Scientist: The target is a UPF0302 domain-containing protein from a Bacillota bacterium.

Target sequence: MIKTIEILREFSKTPLKHRMGKYLLDFILNNEDLLKRIVFVKSRNSLPNTMVIAQAGTEGSPFELELGVREHEEVSLVNGRLVKQTKKTRATWTHDPVEAVELLRNFTGKLHVELIFNGEQPPIYQTVVSSGTKSDVSTEFSSIIHEQIDLAILAITLKKEIDDALMDHDRDKFFAVVKMYNQVRENCLWQI

Starting minibinder: MKKTKSYELVIAYLLKGKNKEFIFRFEDKDAKIMFRGASKFIDELEKKYPGNFELLSVSLREIN

Structure prediction before any mutation:
């Protein structure tokens, strides 16, 4: 995370190709949770959830965000059993950094970021994209997701306890459980 | 109100270099089972395909 902040700040010292690029970078730099999920890459080819940002004076697209994947399996609960179906989905695509900020507010995945420098890449950036630290980030992300699932299950449980306290007319339990629920909800990436 | 909310929990991942998704659709009453199912799904793929499974994202959205 410290290297990510340093790289993005160094990158923004040169004017960006898109006028609203700084607005996007400022959003990212103020979003600690998103910063932890950024992976710098040499090329965004074939990767899902990609973003490219260019400095002024470079060739190609000024900015692009692509979120989503092309193919997925749908699981439903039918008669108490999980049922699997394969479906296709479209990626969400934008060239507008302002729209990208709104999309990123609700994004909870890994974001693969390609930075296009006008000139030499800083050594810290070259090290990060060359090292291939995918396994370390992937392991941490899986652990975070398991913790978030546990928080979501806890939130669902507390919500039921709130309903039970209301039905029992137990004011002390109600207020205590609501306080716990609100605290759990604040730490959960998903709204439940 | 007595509205029944429906959700999609979407798991995006790489398996042997191919992009894939699992989508769990459920109502409020089934949410615990589906979240537990999602955790189990991730665990099983991590164990079955060591080094060939990479979790990319998990998202929840309300349908309607």
């Amino acid at each position: 995370m410290i290297k990510t902040i340093e790289i993005l700040r160094e990158f923004s010292k040169t004017p960006l190709k898109h006028r609203m690029g700084k607005y996007l970078l400022d959003f990212i730099l103020n979003n600690e949770d998103l910063l932890k999920r950024i992976v710098f890459v040499k090329s965004r080819n074939s990767l899902p959830n990609t973003m490219v940002i260019a400095q002024a004076g470079t060739e190609g697209s000024p900015f692009e965000l692509e979120l989503g994947v092309r193919e997925h399996e749908e699981v439903s609960l039918v008669n108490g059993r999980l049922v699997k179906q394969t479906k296709k989905t479209r990626a969400t695509w934008t060239h507008d950094p302002v729209e990208a900020v709104e999309l990123l507010r609700n994004f909870t995945g890994k974001l693969h970021v390609e930075l296009i420098f006008n000139g030499e890449q800083p050594p810290i950036y070259q090290t990060v994209v060359s090292s291939g630290t995918k396994s370390d980030v992937s392991t941490e992300f899986s652990s975070i997701i398991h913790e978030q699932i546990d928080l979501a299950i806890l939130a669902i449980t507390l919500k039921k306890e709130i309903d039970d306290a209301l039905m029992d007319h137990d004011r002390d339990k109600f207020f205590a459980v609501v306080k716990m629920y609100n605290q759990v909800r604040e730490n959960c990436l998903w709204q439940i | 109100m007595k509205k029944t909310k429906s959700y999609e929990l979407v798991i995006a991942y790489l398996l042997k270099g191919k992009n894939k998704e699992f989508i769990f659709r459920f109502e409020d009453k089934d949410a615990k089972i589906m979240f537990r199912g999602a955790s189990k799904f991730i665990d099983e793929l991590e164990k079955k395909y060591p080094g060939n499974f990479e979790l990319l994202s998990v998202s929840l959205r309300e349908i309607n």

All structures and binding effects here are computer predictions, not measurements.

Scientist: The first candidate changes the binder's phenylalanine 22 to leucine and lysine 32 to glutamate. Phe22, on strand 2, rests against target Glu73, Val75 and Lys84; helical Lys32 touches target Ile153 and Ile156 and hydrogen-bonds to Thr157. Would I regret ordering it?

Colleague: Not really; predicted binding is about unchanged, so the starting design remains the current lead. Leu22 keeps the same partners, while Glu32 trades its contacts for a salt bridge with target Lys160.

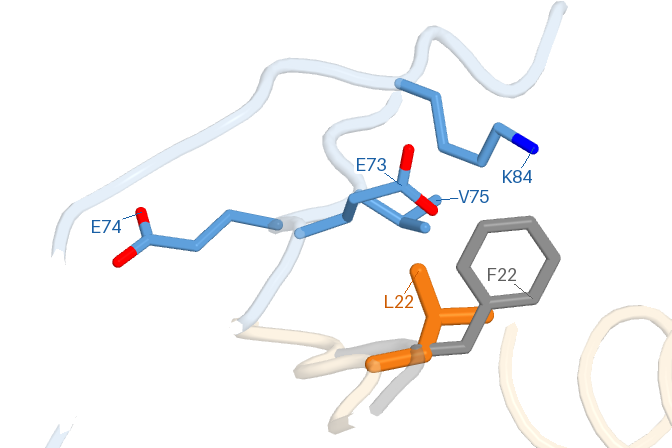
Phenylalanine 22 to leucine near target Glu73, Val75 and Lys84, with the old side chain gray, the new orange and target residues blue. Each close-up shows one of several predicted models, with close polar atoms joined by dashes; the description keeps to bonds found in a majority of the models.

Scientist: Next, glutamate 21 to leucine and arginine 25 to lysine, on strand 2. Glu21 touches target Val69 and His72; Arg25 salt-bridges target Glu74. Upgrade or downgrade?

Colleague: A sideways move in the predictions, and not kept. Leu21 packs similarly, but Lys25 loses the salt bridge, suggesting that it contributes little.

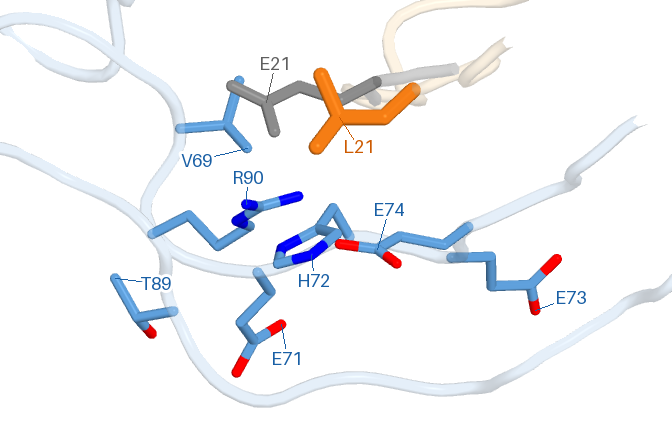
Glutamate 21 to leucine near target Val69, His72 and Glu73.

Scientist: Tyrosine 13 to tryptophan, with glutamate 46 to aspartate? Tyr13, on strand 1, grazes target Glu73; helical Glu46 hydrogen-bonds to target Ser142. Harmful or helpful?

Colleague: Neither, by prediction, so the current lead stays. Both replacements lack steady contacts. Aspartate is probably too short for that hydrogen bond, which seems dispensable.

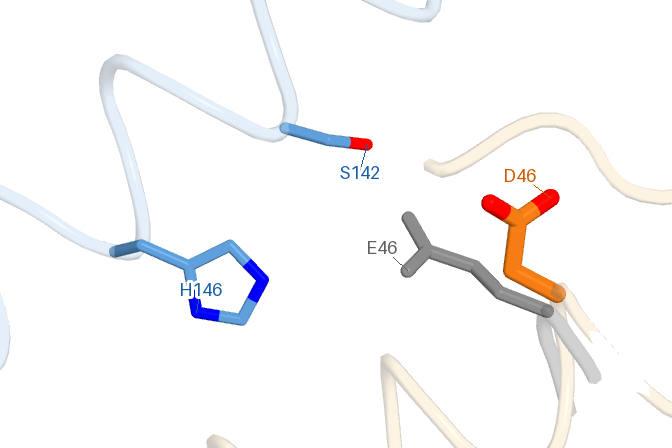
Glutamate 46 to aspartate near target Ser142 and His146.

Scientist: On strand 3, Leu55 meets target Phe141 and Ile145, and Leu60 meets target Trp190 and Ile192. Predict the consequence of leucine 55 to isoleucine plus leucine 60 to glutamate.

Colleague: Probably weaker engagement, so both are dropped. Ile55 keeps its partners, and Glu60 adds a hydrogen bond to the target's Gln191 backbone. Charge beside hydrophobic residues may be costly, though either mutation could be responsible.

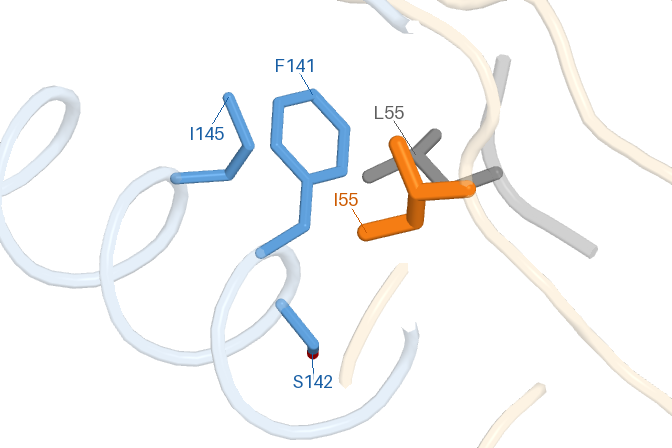
Leucine 55 to isoleucine near target Phe141, Ser142 and Ile145.

Scientist: Phe24, on strand 2, contacts target Val75; helical Ile42 contacts target His146. True or false: phenylalanine 24 to valine with isoleucine 42 to histidine would cost binding.

Colleague: True; the predicted loss is large, and the candidate is discarded. It has no reliable binding position, so contacts cannot explain the result.

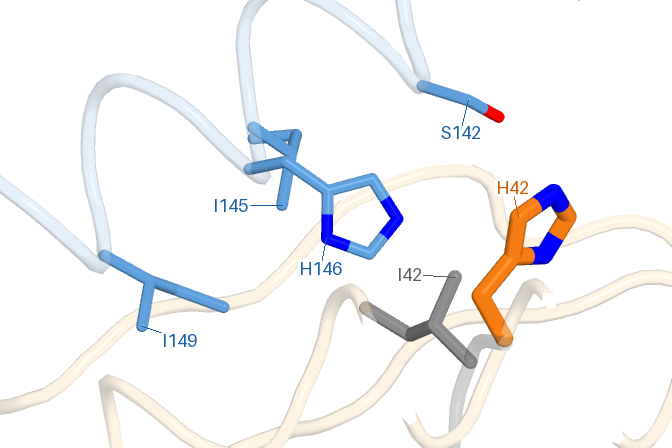
Isoleucine 42 to histidine, overlaid on the earlier pose, near target Ile145, His146 and Ile149.

Scientist: Would I regret lysine 5 to arginine with lysine 32 to glutamate? Lys5, in the opening loop, has no steady partner; Lys32 touches target Ile153, Ile156 and Thr157.

Colleague: No, predicted binding improves, making this the current lead. The binder shifts: Arg5 lies against target Lys159 and salt-bridges Asp163, Glu32 touches target Ile153, and binder Tyr7 reaches target Ile156. Arginine's new bridge plausibly helps, but its effect isn't isolated.

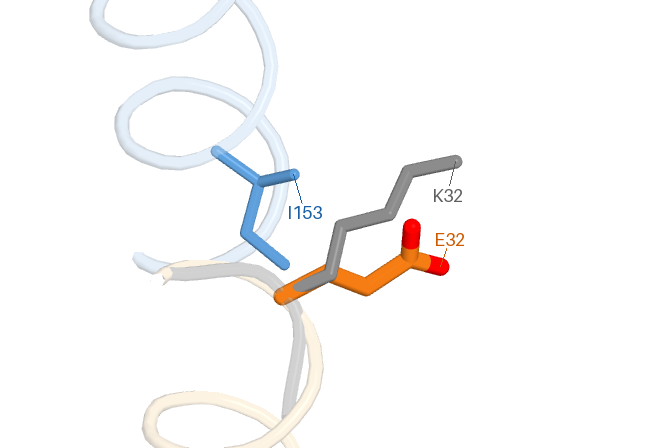
Lysine 32 to glutamate near target Ile153, with the old binder overlaid on the new pose.

Scientist: Now lysine 3 to aspartate and leucine 60 to histidine. Loop residue Lys3 brushes target Lys160, Asp163 and Met167; Leu60 meets target Trp190 and Ile192. Upgrade or downgrade?

Colleague: A steep predicted downgrade, so neither is kept. No dependable pose emerges. Repulsion from target Asp163, or polarity beside Trp190, are only guesses.

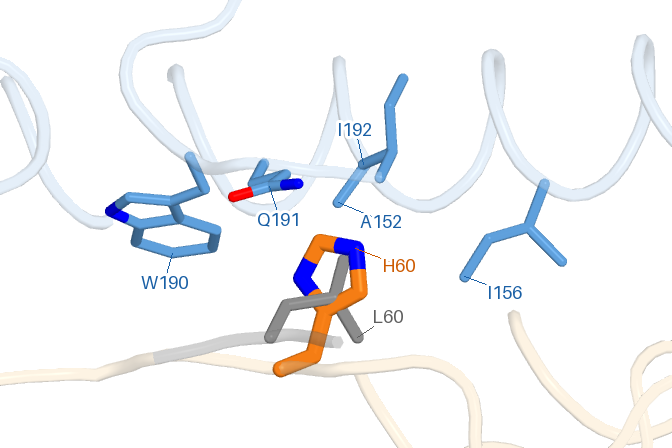
Leucine 60 to histidine near target Ile156, Trp190 and Ile192.

Scientist: Valine 58 to isoleucine and leucine 60 to phenylalanine? Both sit on strand 3 against target Trp190, with Val58 also touching Ile145 and Leu60 touching Ile192. Harmful or helpful?

Colleague: Harmful, the predictions say; the current lead stays. Both keep their partners and Phe60 reaches target Ile156, but binder Phe35 loses that contact, and the binder's helix loses hydrogen bonds to target Ser142 and His146. The added bulk may crowd the interface.

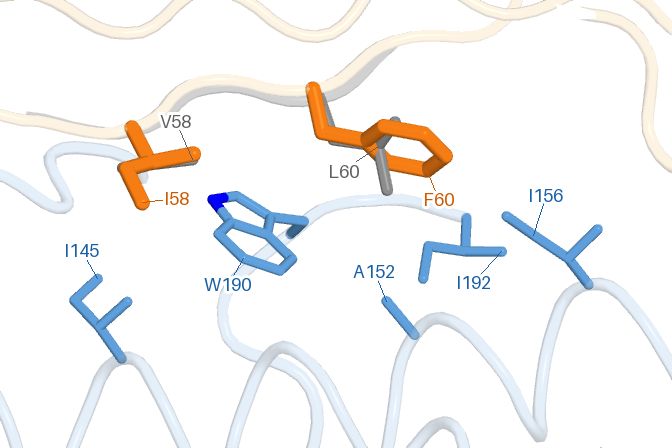
Valine 58 to isoleucine and leucine 60 to phenylalanine near target Ile145, Ile156, Trp190 and Ile192.

Scientist: Arg5 bridges to target Asp163, while Leu14, on strand 1, skims target Leu47. What do you expect from arginine 5 to lysine plus leucine 14 to serine?

Colleague: Weaker engagement is expected, so they are dropped. The pose shifts and neither replacement holds a contact. Lysine apparently cannot replace arginine's longer, forked side chain, although serine might also loosen the binder's fold.

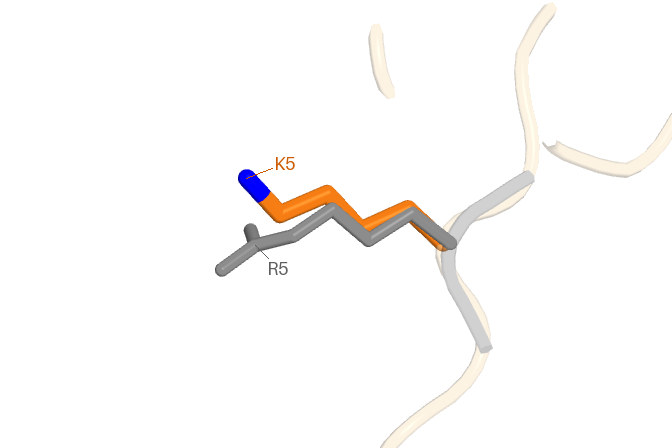
Arginine 5 to lysine, with the old binder overlaid on the new pose and no target residue close enough to draw.

Scientist: Loop residue Lys2 salt-bridges target Asp164; Phe24 now has no steady partner. True or false: lysine 2 to arginine with phenylalanine 24 to arginine costs binding.

Colleague: False; it gains predicted binding and becomes the current lead. Arg2 keeps the bridge and also packs against Asp164, while Arg24 makes no lasting contact. The binder moves, its strand 2 losing contacts as Val58 pairs with the backbone of target Leu82. That repositioning may explain the gain.

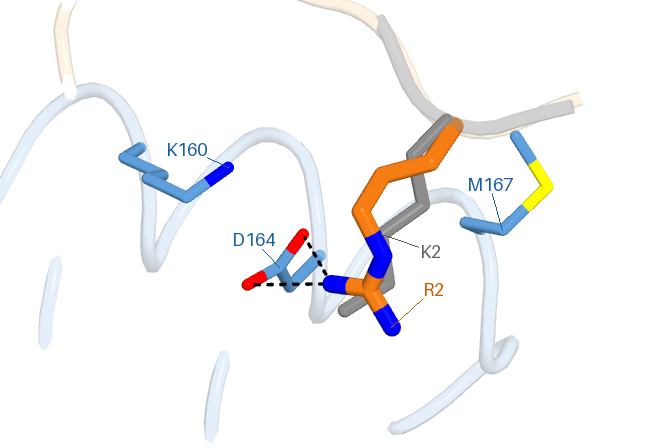
Lysine 2 to arginine near target Lys160, Asp164 and Met167, with the old binder overlaid on the new pose.

Scientist: Would I regret serine 39 to arginine with valine 58 to alanine? Helical Ser39 hydrogen-bonds to target His146; Val58 touches target Ile145 and Trp190 and pairs with Leu82.

Colleague: Probably; predicted binding gets much worse, and the pair is dropped. Arg39 gains a salt bridge with target Asp150, but the binder sits differently and Ala58 lacks the Leu82 pairing. Arginine may be too large here.

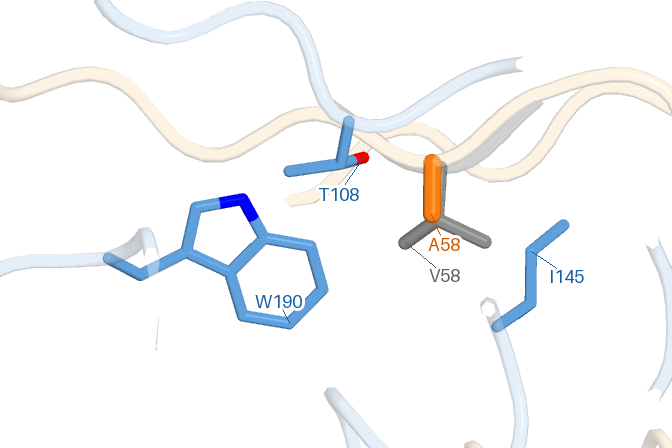
Valine 58 to alanine near target Thr108, Ile145 and Trp190, with the old binder overlaid on the new pose.

Scientist: And valine 58 to alanine with phenylalanine 35 to leucine? Val58 has those same partners; helical Phe35 covers target Ile149, Ala152, Ile153 and Ile156. Upgrade or downgrade?

Colleague: A predicted upgrade, and now the current lead. Leu35 touches just Ala152 and Ile153; Ala58 retains Ile145 and its backbone bonds. Binder Arg2 reaches target Met167, and Tyr7 reaches target Ile192. Smaller side chains may seat better, and alanine's tolerance here points to Arg39 as the previous problem.

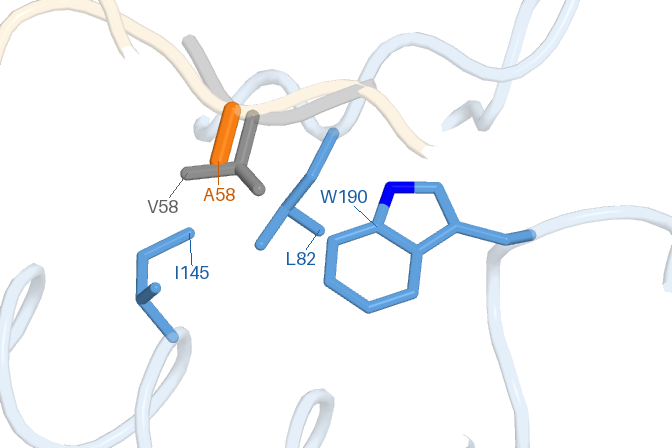
Valine 58 to alanine near target Leu82, Ile145 and Trp190.

Scientist: Is arginine 5 to glutamate with leucine 60 to isoleucine harmful or helpful? Arg5 contacts target Lys159 and Asp163; Leu60 contacts target Trp190 and Ile192.

Colleague: Harmful in the modelling, so neither stays. Ile60 keeps its partners, but Glu5 finds none, the pose shifts, and binder Arg2 loses target Asp164. Reversing the charge probably unmoors the loop.

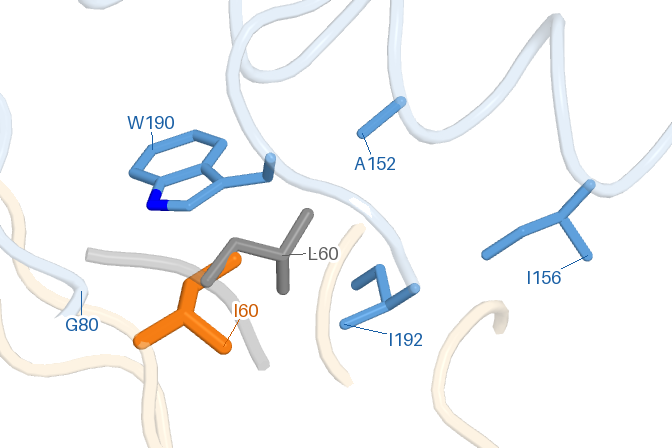
Leucine 60 to isoleucine near target Gly80, Trp190 and Ile192.

Scientist: Glu46 hydrogen-bonds to target Ser142; Leu56, on strand 3, grazes target Phe141. Predict the consequence of glutamate 46 to threonine and leucine 56 to valine.

Colleague: Probably no change in engagement; the current lead stands. Thr46 loses the bond and Val56 makes only glancing contacts, so both positions seem peripheral.

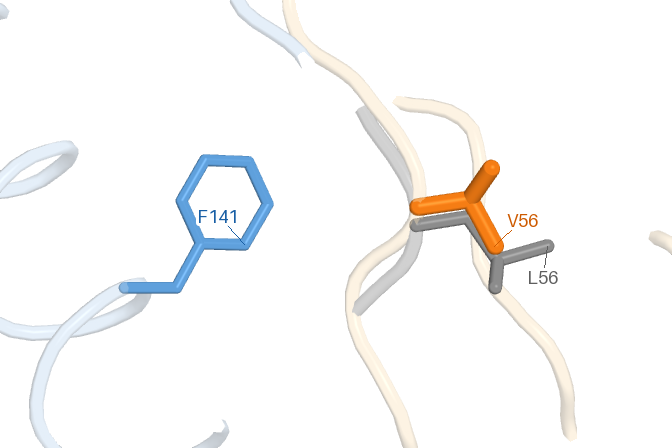
Leucine 56 to valine near target Phe141.

Scientist: Helical Ala31 touches target Ile156; Ser57, on strand 3, brushes target Arg81, Leu82 and Phe141. True or false: alanine 31 to glutamate with serine 57 to proline costs binding.

Colleague: True; much predicted binding is lost, and both are dropped. Glu31 salt-bridges target Lys160 and Pro57 meets Phe141, but the pose shifts and binder Ala58 leaves target Ile145. Proline may distort the strand, or glutamate may crowd the helix contact.

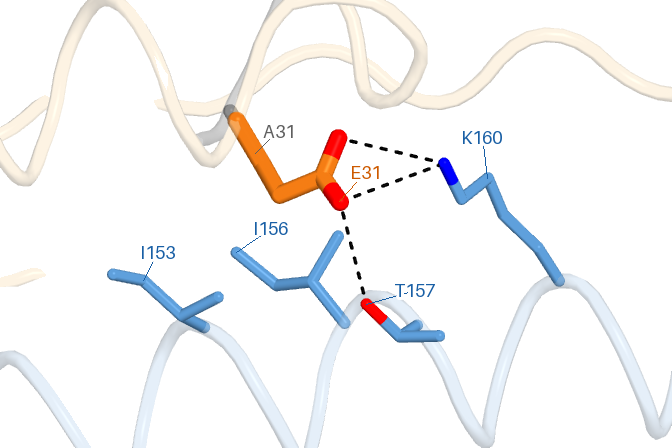
Alanine 31 to glutamate near target Ile153, Ile156, Thr157 and Lys160, with the old binder overlaid on the new pose.

Scientist: Would I regret arginine 36 to tyrosine with phenylalanine 53 to leucine? Helical Arg36 salt-bridges target Asp150 and touches Ile153; Phe53, on strand 3, has no steady partner.

Colleague: Not really; predicted binding holds, and the current lead stays. Tyr36 only skims Ile153 and Leu53 makes no steady contact, suggesting the bridge is optional.

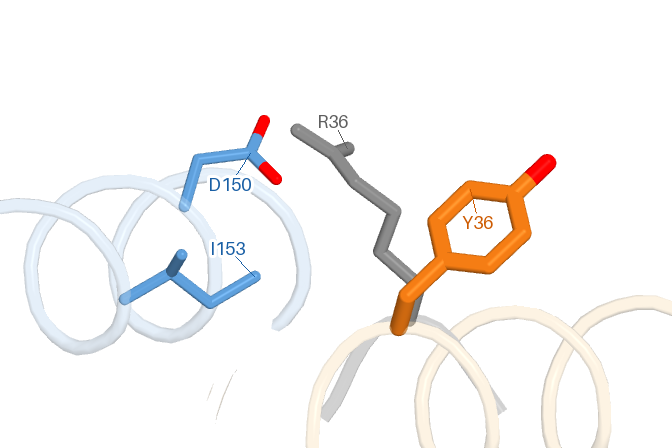
Arginine 36 to tyrosine near target Asp150 and Ile153.

Scientist: Which design is best overall?

Colleague: The current lead, carrying Arg2, Arg5, Arg24, Glu32, Leu35 and Ala58. It is predicted to bind far better than the start, with a confidently modelled interface.

Final sequence: MRKTRSYELVIAYLLKGKNKEFIRRFEDKDAEIMLRGASKFIDELEKKYPGNFELLSASLREIN

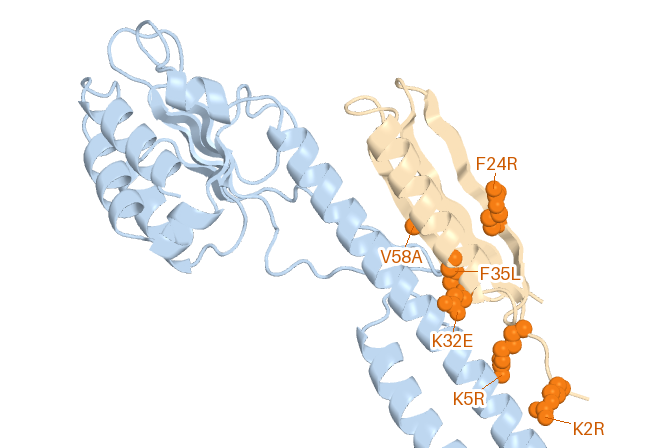
The final complex, with the target pale blue, the binder pale orange and changed side chains as orange spheres.

Scientist: So what does this target want?

Colleague: The predictions favor binder arginines at 2 and 5, facing target Asp164, Asp168 and Asp163. They favor compact helix residues, Ala31, Leu35 and Ser39, along the target's His146 to Ile156 face, with Ile42 against His146 and strand 1's Tyr7 against Ile156 and Ile192.

On the binder's strand 3, they favor Leu55 against target Phe141 and Ile145, a small Ala58 bonding through its backbone to target Leu82 and Trp190, and Leu60 against Trp190 and Ile192. Binder positions 36, 46 and 56 look tolerant.

They disfavor replacing Arg5 or Leu60, long charged side chains at 31 or 39, and proline at 57. Because mutations come in pairs, each individual assignment remains an inference.